Q: The target is a phage tail protein from Streptomyces, possibly a single domain of it: MDQTAAPAATYRFVCTVNGDSVAFNSASGLEVGYTTKERRDESGQWQVSTGQQEPLTISLRRGEPGSAKGVWAEWIAGAGQGERLKREVTISLLDESGAAPLVTWKVTNALPKEASAHDLDGDGTYEFEKFVLVGEQTTVQFH

The starting design is an 81-residue minibinder: EEEEEEEVEVEIDGDEDLDVISRRVRDGDDLTVYLRIYPPGVRVPFRVRLRWTKDDDDPDAEFEIPFQKNGEEQPIRVRFR

The two are predicted to dock like this:
């Protein structure tokens, strides 16, 4: 009997780059940080408001086997050779059934920082163990 | 160094269904506020961190956090009391 554990229901984070999606088991670093602006108003009172969004580092782990394709390989390989090709990345958290998104983070000007992946069958299909990116801004959408 | 949790009033343009939990951490003159914002029926929060340096008083502070709902910009306004 050759039965593996069935963890497919646990791939709840779908990361999309240029239309190509990879589903991941977990994600971290999706917290959004802001600096603040401090100023005195015309009456001399202190005012504190929202400033620039801080860069964020996002880690995605345990990608679904066979879901990654060429644009991912090209982007990662280019970054390893010193390219700074910034891309928009969307990350969607799916409901427990995997059918519908609950929250989507749209990460602007993202760059790969680290990738640990296996090239399955030598055809450019990847299985990610870990993918780390750095983004400049993130917009969040609830569904 | 002590952590202080307090409720934060959230004013959202056209949407009053969000729950917000806040935690305020003070380290000398540095103040950090962590927000967990829950959409209705969802158990995963949108997490926001606000950090500033204050010298004198705790000012009344009002933040406007960029946010989209149904593809429309609907910023989340957060006030501290």
């Amino acid at each position: 009997m050759d039965q593996t554990a069935a963890p497919a229901a646990t791939y709840r984070f779908v990361c999309t780059v240029n239309g190509d999606s990879v589903a991941f088991n977990s994600a971290s670093g999706l917290e959004v940080g802001y600096t603040t602006k401090e100023r005195r108003d015309e009456s001399g009172q202190w005012q504190v408001s929202t400033g620039q969004q801080e860069p964020l580092t996002i880690s995605l782990r345990r990608g679904e086997p066979g879901s990654a394709k060429g644009v991912w390989a090209e982007w990662i390989a280019g970054a390893g050779q010193g390219e700074r090709l910034k891309r928009e990345v969307t990350i969607s958290l799916l409901d427990e059934s995997g059918a519908a998104p609950l929250v989507t983070w749209k990460v602007t000007n993202a760059l790969p920082k680290e990738a640990s992946a296996h090239d399955l069958d030598g055809d450019g299909t990847y299985e990610f163990e870990k993918f780390v990116l750095v983004g400049e801004q993130t917009t969040v959408q609830f569904h | 160094e002590e952590e202080e949790e307090e409720e934060v009033e959230v004013e959202i343009d056209g949407d009053e269904d969000l729950d917000v939990i806040s935690r305020r951490v003070r380290d000398g003159d540095d103040l950090t506020v962590y927000l967990r914002i829950y959409p209705p029926g969802v158990r995963v929060p949108f997490r926001v961190r606000l950090r500033w340096t204050k010298d004198d008083d705790d000012p009344d502070a009002e933040f406007e956090i960029p946010f989209q709902k149904n593809g429309e910009e609907q910023p989340i306004r957060v006030r501290f009391r």

How does it sit?

A: All structures and binding outcomes here are computed, with nothing measured experimentally. The binder's fourth strand pairs with the target backbone at Val32 and Tyr34, and its fifth strand reaches target Thr50 and Val140. Binder Phe46 lies against target Val32, Val140 and Phe142, while binder Val48, Leu50, Ile65 and Pro66 gather around target Tyr34. Binder Arg49 and Arg51 form salt bridges with target Glu54. This design is the first template, the best so far, against which a mutation is judged.

Q: Is binding gained or reduced with Q68L in the binder?

A: Reduced, according to the prediction. Gln68, on the fifth strand, touches target Thr139 and shares a backbone hydrogen bond with Val140. With leucine, no reliable bound arrangement emerges. Leucine could make the same backbone bond, so the site may prefer a polar side chain.

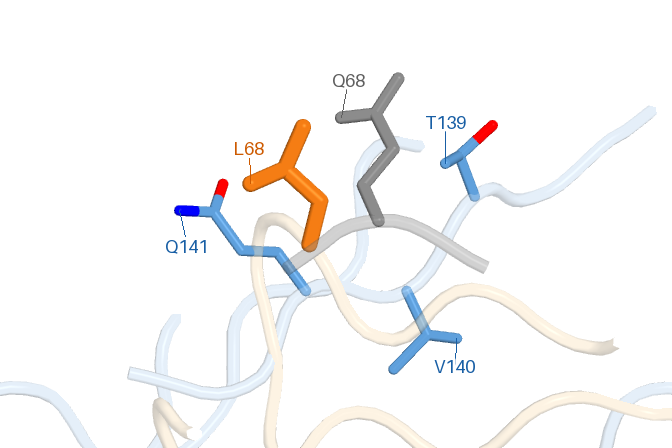
Q68L is overlaid on the earlier pose near target Thr139, Val140 and Gln141, with the old side chain gray, the new one orange and target residues blue. Each close-up shows one of several predicted models, with close polar atoms joined by dashes; the text follows the consensus of the predictions, so the two can differ.

Q: Does K69F tend to improve or spoil binding?

A: It is predicted to improve it greatly. Lys69, on the fifth strand, has no stable target contact, whereas phenylalanine rests against target Phe142. Binder Val42 also meets that ring now, though binder Glu64 loses its hydrogen bond to target Thr50. A fuller hydrophobic cluster around Phe142 is the likely benefit. This variant becomes the template.

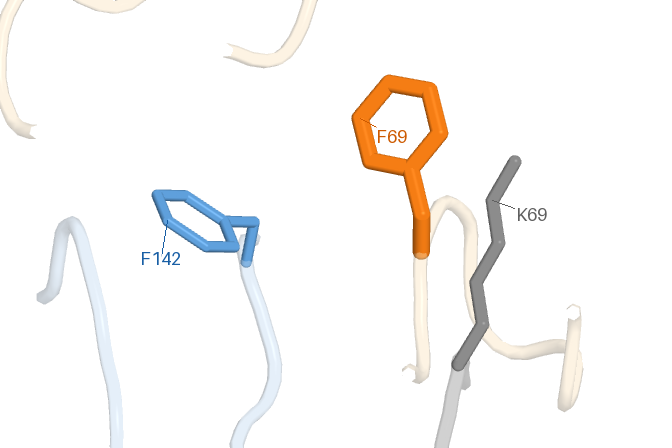
K69F is shown with target Phe142.

Q: Suppose F63N is introduced. What happens to binding?

A: Predicted binding decreases. Phe63, on the fifth strand, lies against target Thr36, and asparagine hydrogen-bonds to that residue instead. Binder Asp55 gains contact with target Trp46, but the new interactions apparently do not repay the loss of the ring's broad surface.

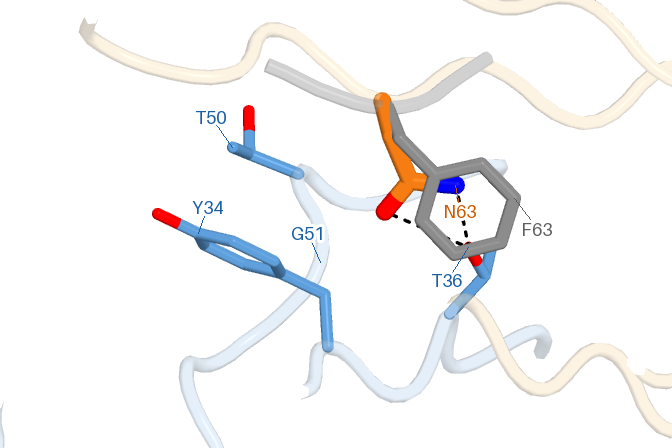
F63N is shown with target Tyr34, Thr36, Thr50 and Gly51.

Q: Does R47W raise, lower or preserve binding?

A: It lowers predicted binding sharply. Arg47, on the fourth strand, lies along target Glu31 and pairs its backbone with Val32. The tryptophan variant has no dependable placement. A flexible, positive side chain probably suits this acidic neighbor better than a bulky hydrophobic one.

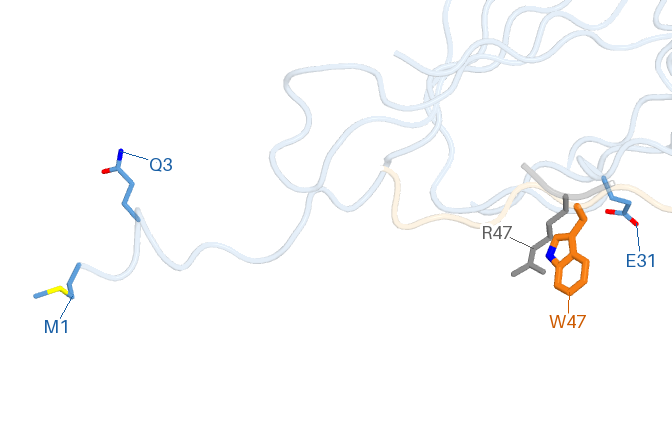
R47W is shown with target Met1, Gln3 and Glu31.

Q: Is binding gained or reduced with L50N/D55N/D58Y/D60Y?

A: Greatly reduced in the prediction, with no convincing complex. In the template, Leu50 on the fourth strand contacts target Tyr34. Loop residues Asp55 and Asp58 respectively graze target Glu38 and rest on target Trp46, which binder Asp60 also brushes. Losing leucine's hydrophobic contact could matter, but the mutations cannot be judged separately.

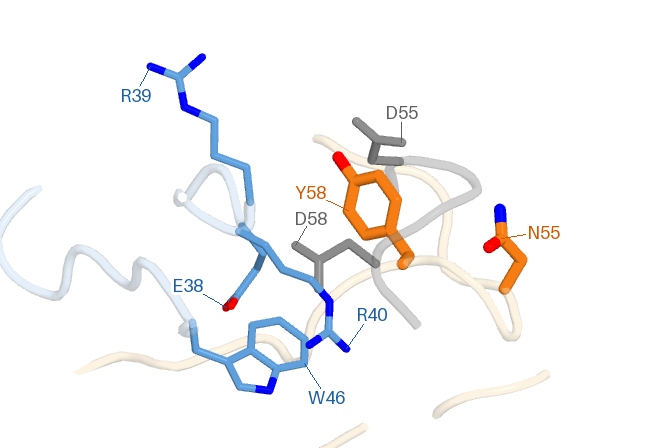
D58Y and D55N are overlaid on the earlier pose near target Glu38, Arg39, Arg40 and Trp46.

Q: Does E62G tend to improve or spoil binding?

A: It is expected to spoil it. Glu62 only skims target Val48, and glycine makes no lasting contact. So small a loss explains little; glycine's flexibility may loosen the binder's fifth strand.

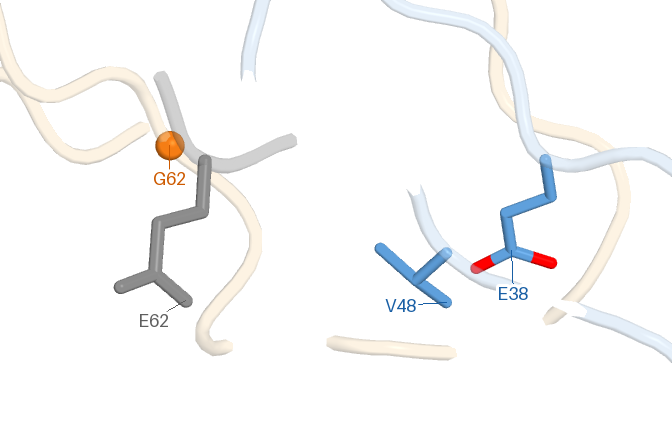
E62G is shown with target Glu38 and Val48.

Q: What happens to binding with F46L/P59A/E64Q/Q68H?

A: Computed binding decreases steeply, and the binder finds no clear position. In the template, Phe46 sits against target Val32, Val140 and Phe142, while Gln68 touches target Gln141 and pairs with the backbone on either side of it. Pro59 grazes target Trp46, and Glu64 grazes target Tyr34 and Thr50. Positions 46 and 68 have more to lose, but this round isolates neither.

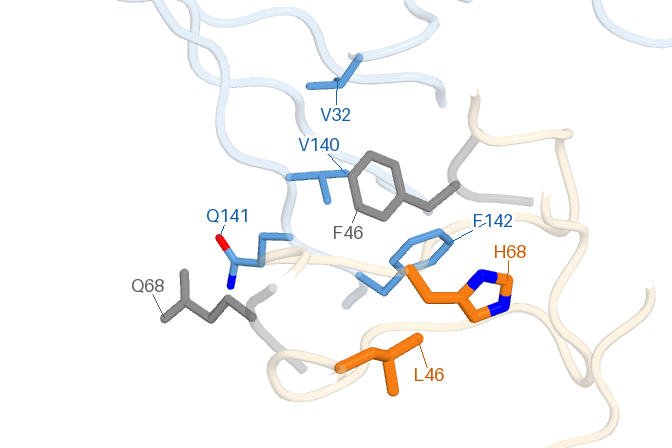
F46L and Q68H are overlaid on the earlier pose near target Val32, Val140, Gln141 and Phe142.

Q: Does R47L/V48Y/P59V/E62I raise, lower or preserve binding?

A: It lowers it heavily in the prediction, leaving the pose uncertain. The template's Arg47 meets target Glu31 and Val32, and its Val48 meets target Tyr34; Pro59 and Glu62 make only glancing contacts. Removing the charge beside Glu31 or crowding Tyr34 could each disturb the strand pairing, though no single cause is established.

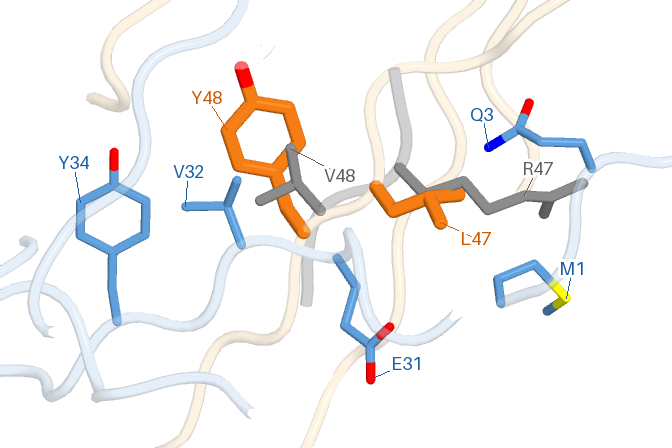
R47L and V48Y are shown with target Met1, Gln3, Glu31, Val32 and Tyr34.

Q: Is binding gained or reduced with F46Q?

A: Much reduced, as modelled. On the fourth strand, glutamine still reaches target Val140 and Phe142 but loses phenylalanine's contact with Val32. A slimmer, polar side chain seems unable to fill this hydrophobic patch.

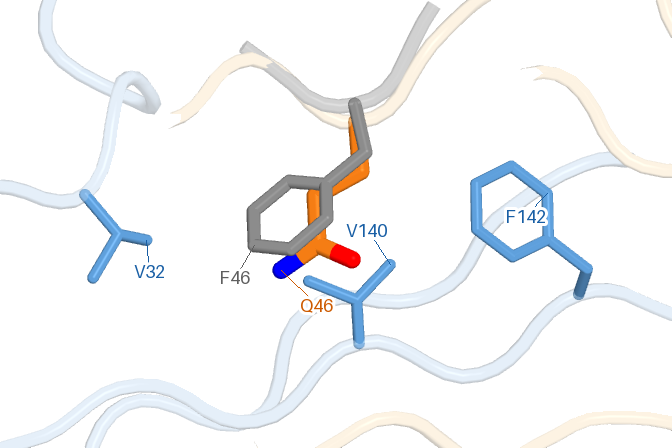
F46Q is shown with target Val32, Val140 and Phe142.

Q: Does P39M tend to improve or spoil binding?

A: The prediction is that it spoils it. Both residues touch target Phe142 from a binder loop, so the contacts do not explain the difference. Proline's rigidity may help shape that loop.

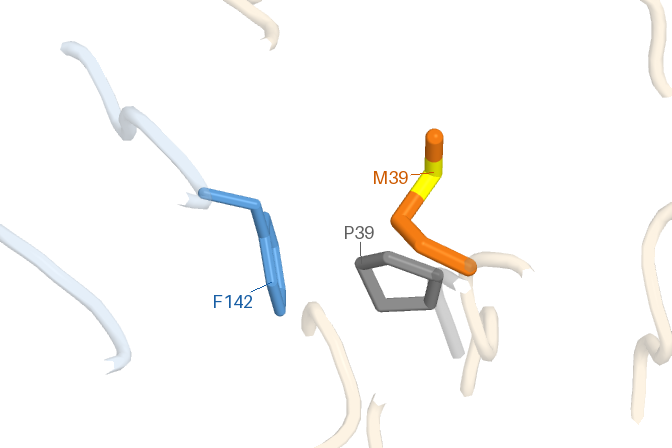
P39M is shown with target Phe142.

Q: Suppose F46L is introduced alone. What happens to binding?

A: Predicted binding decreases greatly, with no trustworthy pose. Leucine is hydrophobic, yet apparently cannot replace phenylalanine against target Val32, Val140 and Phe142. Together with F46Q, this suggests that the ring's size and flat shape matter. F46L could also suffice to explain the loss in the earlier combination containing it.

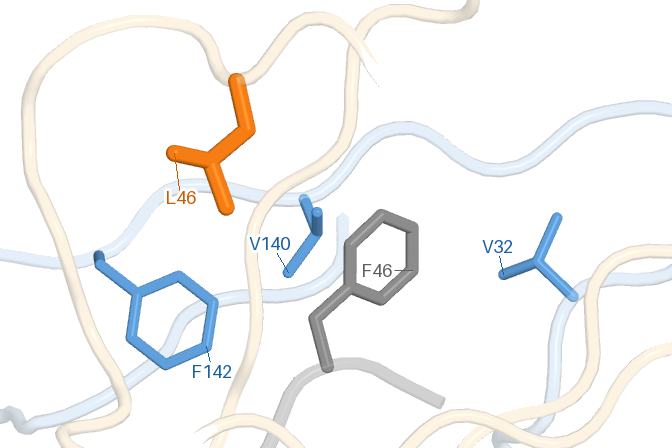
F46L is overlaid on the earlier pose near target Val32, Val140 and Phe142.

Q: Does V42P raise, lower or preserve binding?

A: It lowers expected binding by a wide margin. Val42 meets target Phe142 from a binder loop, while the proline variant has no well-defined placement. Proline restricts the backbone and may bend the loop out of a suitable shape.

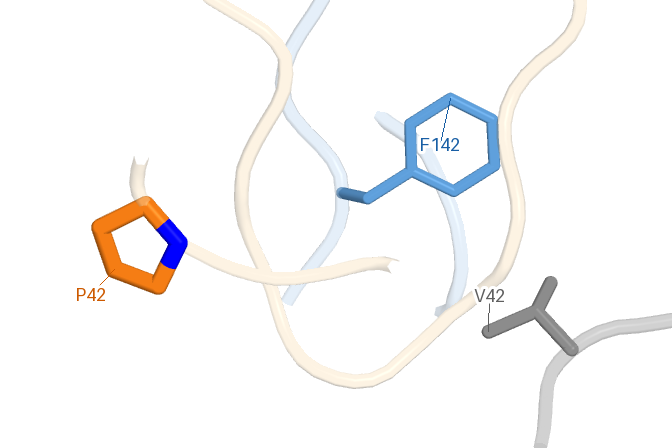
V42P is overlaid on the earlier pose near target Phe142.

Q: Is binding gained or reduced with R49F?

A: Reduced, in the computed comparison. Arg49, on the fourth strand, forms salt bridges with target Glu31 and Glu54. Phenylalanine keeps the backbone bonds to target Val32 and Tyr34 and lies against Glu31, Val32, Gly33 and Glu54. An uncharged ring is presumably a poorer neighbor for those glutamates.

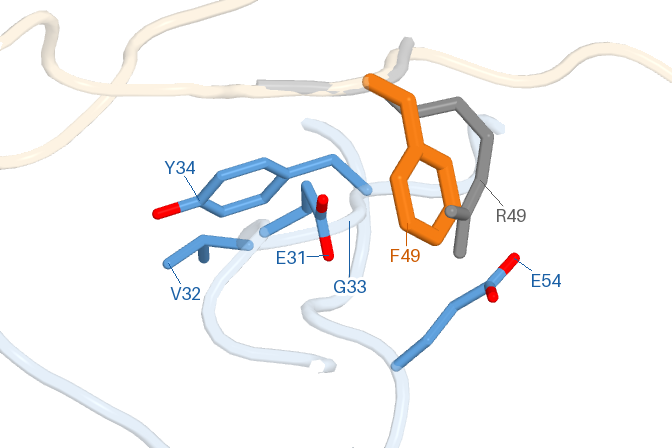
R49F is shown with target Glu31, Val32, Gly33, Tyr34 and Glu54.

Q: Does R49K tend to improve or spoil binding?

A: It seems to do neither, as predicted binding is about the same. Lysine retains the backbone bonds and contact with target Glu31, but not the salt bridges or the Gly33 contact. Those particular bridges therefore look dispensable, and a flexible, positive side chain may be enough. The template keeps Arg49.

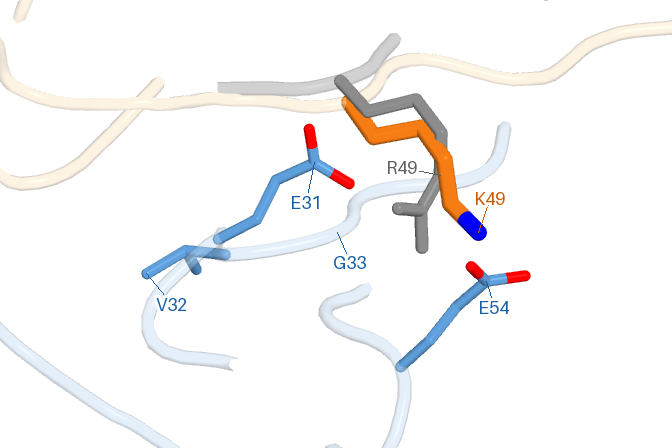
R49K is shown with target Glu31, Val32, Gly33 and Glu54.

Q: What happens to binding with V42L?

A: Modelled binding decreases. Leucine touches target Phe142 just as valine does, so the contacts offer no explanation. Considering V42P too, valine's compact, branched shape may fit this loop especially well.

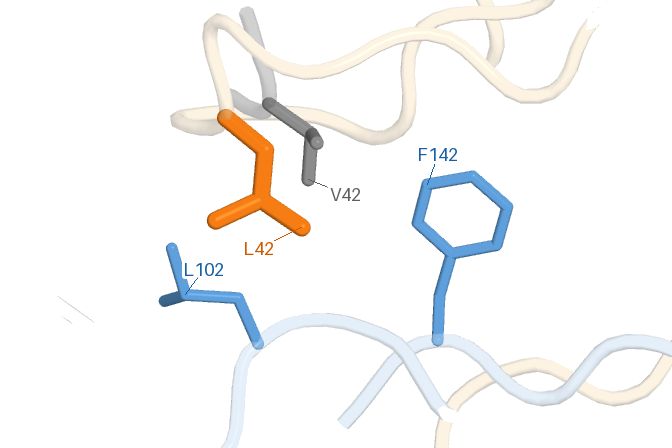
V42L is shown with target Leu102 and Phe142.

Q: Does N70R raise, lower or preserve binding?

A: It raises predicted binding. Asn70, in the loop after the fifth strand, only brushes target Phe142, whereas arginine forms a backbone hydrogen bond with it. Binder Gln68 also gains a hydrogen bond to target Gln141. The benefit may come from longer strand pairing more than from charge. N70R joins K69F in the template.

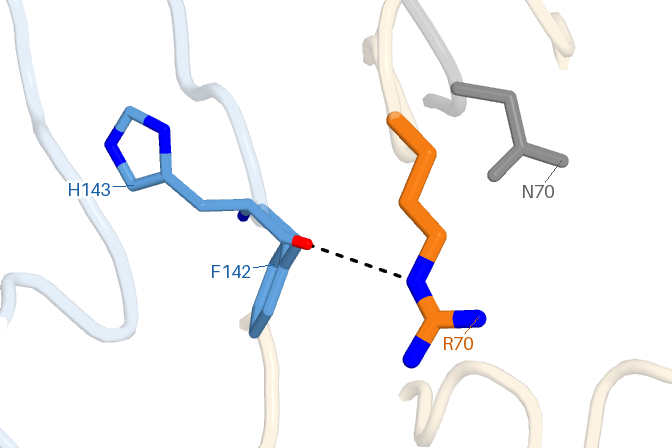
N70R is shown with target Phe142 and His143.

Q: Is binding gained or reduced with D55E/P59A/E64N/Q68T?

A: Gained, by the prediction. Thr68 keeps the backbone bonds to target Val140 and Phe142 but gives up glutamine's contacts with Gln141. Position 55 remains near the like-charged target Glu38, position 59 has no stable contact either way, and position 64 still grazes target Tyr34.

Elsewhere, binder Asp60 and Glu62 gain backbone bonds to target Ser49, while binder Arg51 loses its bonds to target Thr35 and Thr36. Better pairing along the fifth strand may explain the gain, but no individual mutation can be credited. All of them enter the template.

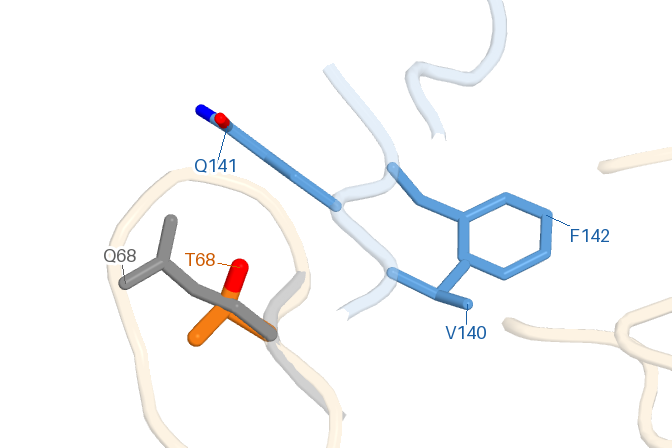
Q68T is shown with target Val140, Gln141 and Phe142.

Q: Does D13L tend to improve or spoil binding?

A: It is predicted to spoil it. Neither residue at this first-strand position makes a persistent target contact. Binder Asp60 loses its backbone bond to target Ser49, while binder Arg51 regains one to target Thr36 and binder Thr68 touches target Gln141. Any effect is presumably indirect, and the contacts leave its cause unclear.

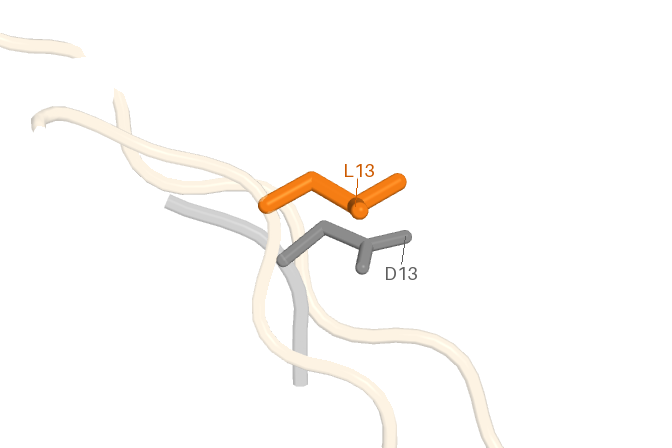
D13L is shown with no target residue close enough to draw.

Q: Suppose L50I is introduced. What happens to binding?

A: Expected binding decreases. Leucine lies firmly against target Tyr34, which isoleucine scarcely reaches. Binder Asp60 and Glu62 lose their backbone bonds to target Ser49, and Glu62 also its bond to Gly51. New contacts from binder Arg51, Trp52 and Thr68 apparently do not compensate. Branching closer to the backbone may weaken the fit and shift the neighboring strand.

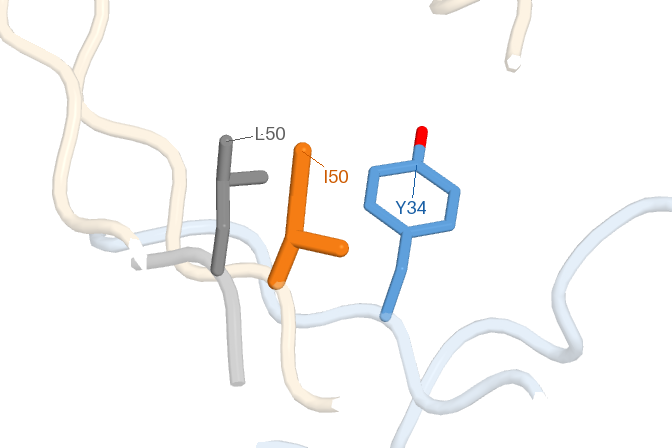
L50I is shown with target Tyr34.

Q: Which design is best overall?

A: The one carrying D55E/P59A/E64N/Q68T/K69F/N70R, which has a confidently modelled interface and is predicted to bind far better than the start. Its sequence is: EEEEEEEVEVEIDGDEDLDVISRRVRDGDDLTVYLRIYPPGVRVPFRVRLRWTKEDDDADAEFNIPFTFRGEEQPIRVRFR

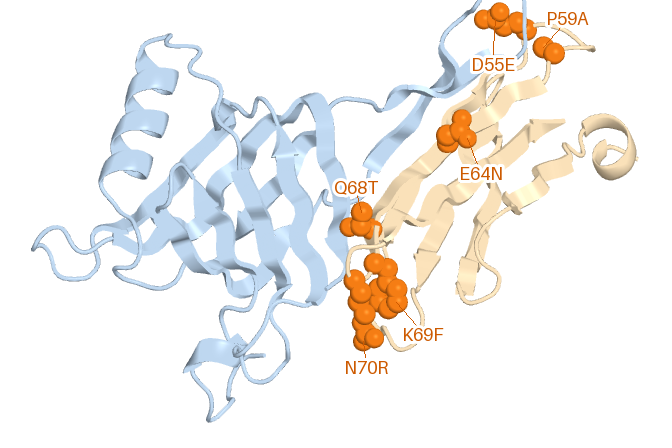
The final complex shows the target in pale blue and the binder in pale orange, with side chains that differ from the start as orange spheres.

Q: What does this target want from a binder?

A: The predictions favor paired strands supported by well-fitted hydrophobic side chains. The binder's fourth strand bonds to the target backbone at Val32 and Tyr34. Its fifth strand and the following loop bond to target Ser49, Gly51, Val140 and Phe142, with Thr68 and Arg70 serving the last of these stretches.

Around target Phe142, the favored binder residues are phenylalanines at 46 and 69, with a compact Val42 and a rigid Pro39. Near target Tyr34 and Thr36, they are Leu50 and an aromatic Phe63. Beside target Glu31 and Glu54, positive side chains fare best: arginine at binder position 47, and arginine or lysine at 49.

The predictions argue against smaller or polar replacements for binder Phe46 and Phe63, aromatic rings at 47 or 49, glycine at 62, and leucine at 68 or the distant position 13. Even conservative changes such as V42L and L50I lower predicted binding, so shape appears to matter alongside hydrophobicity.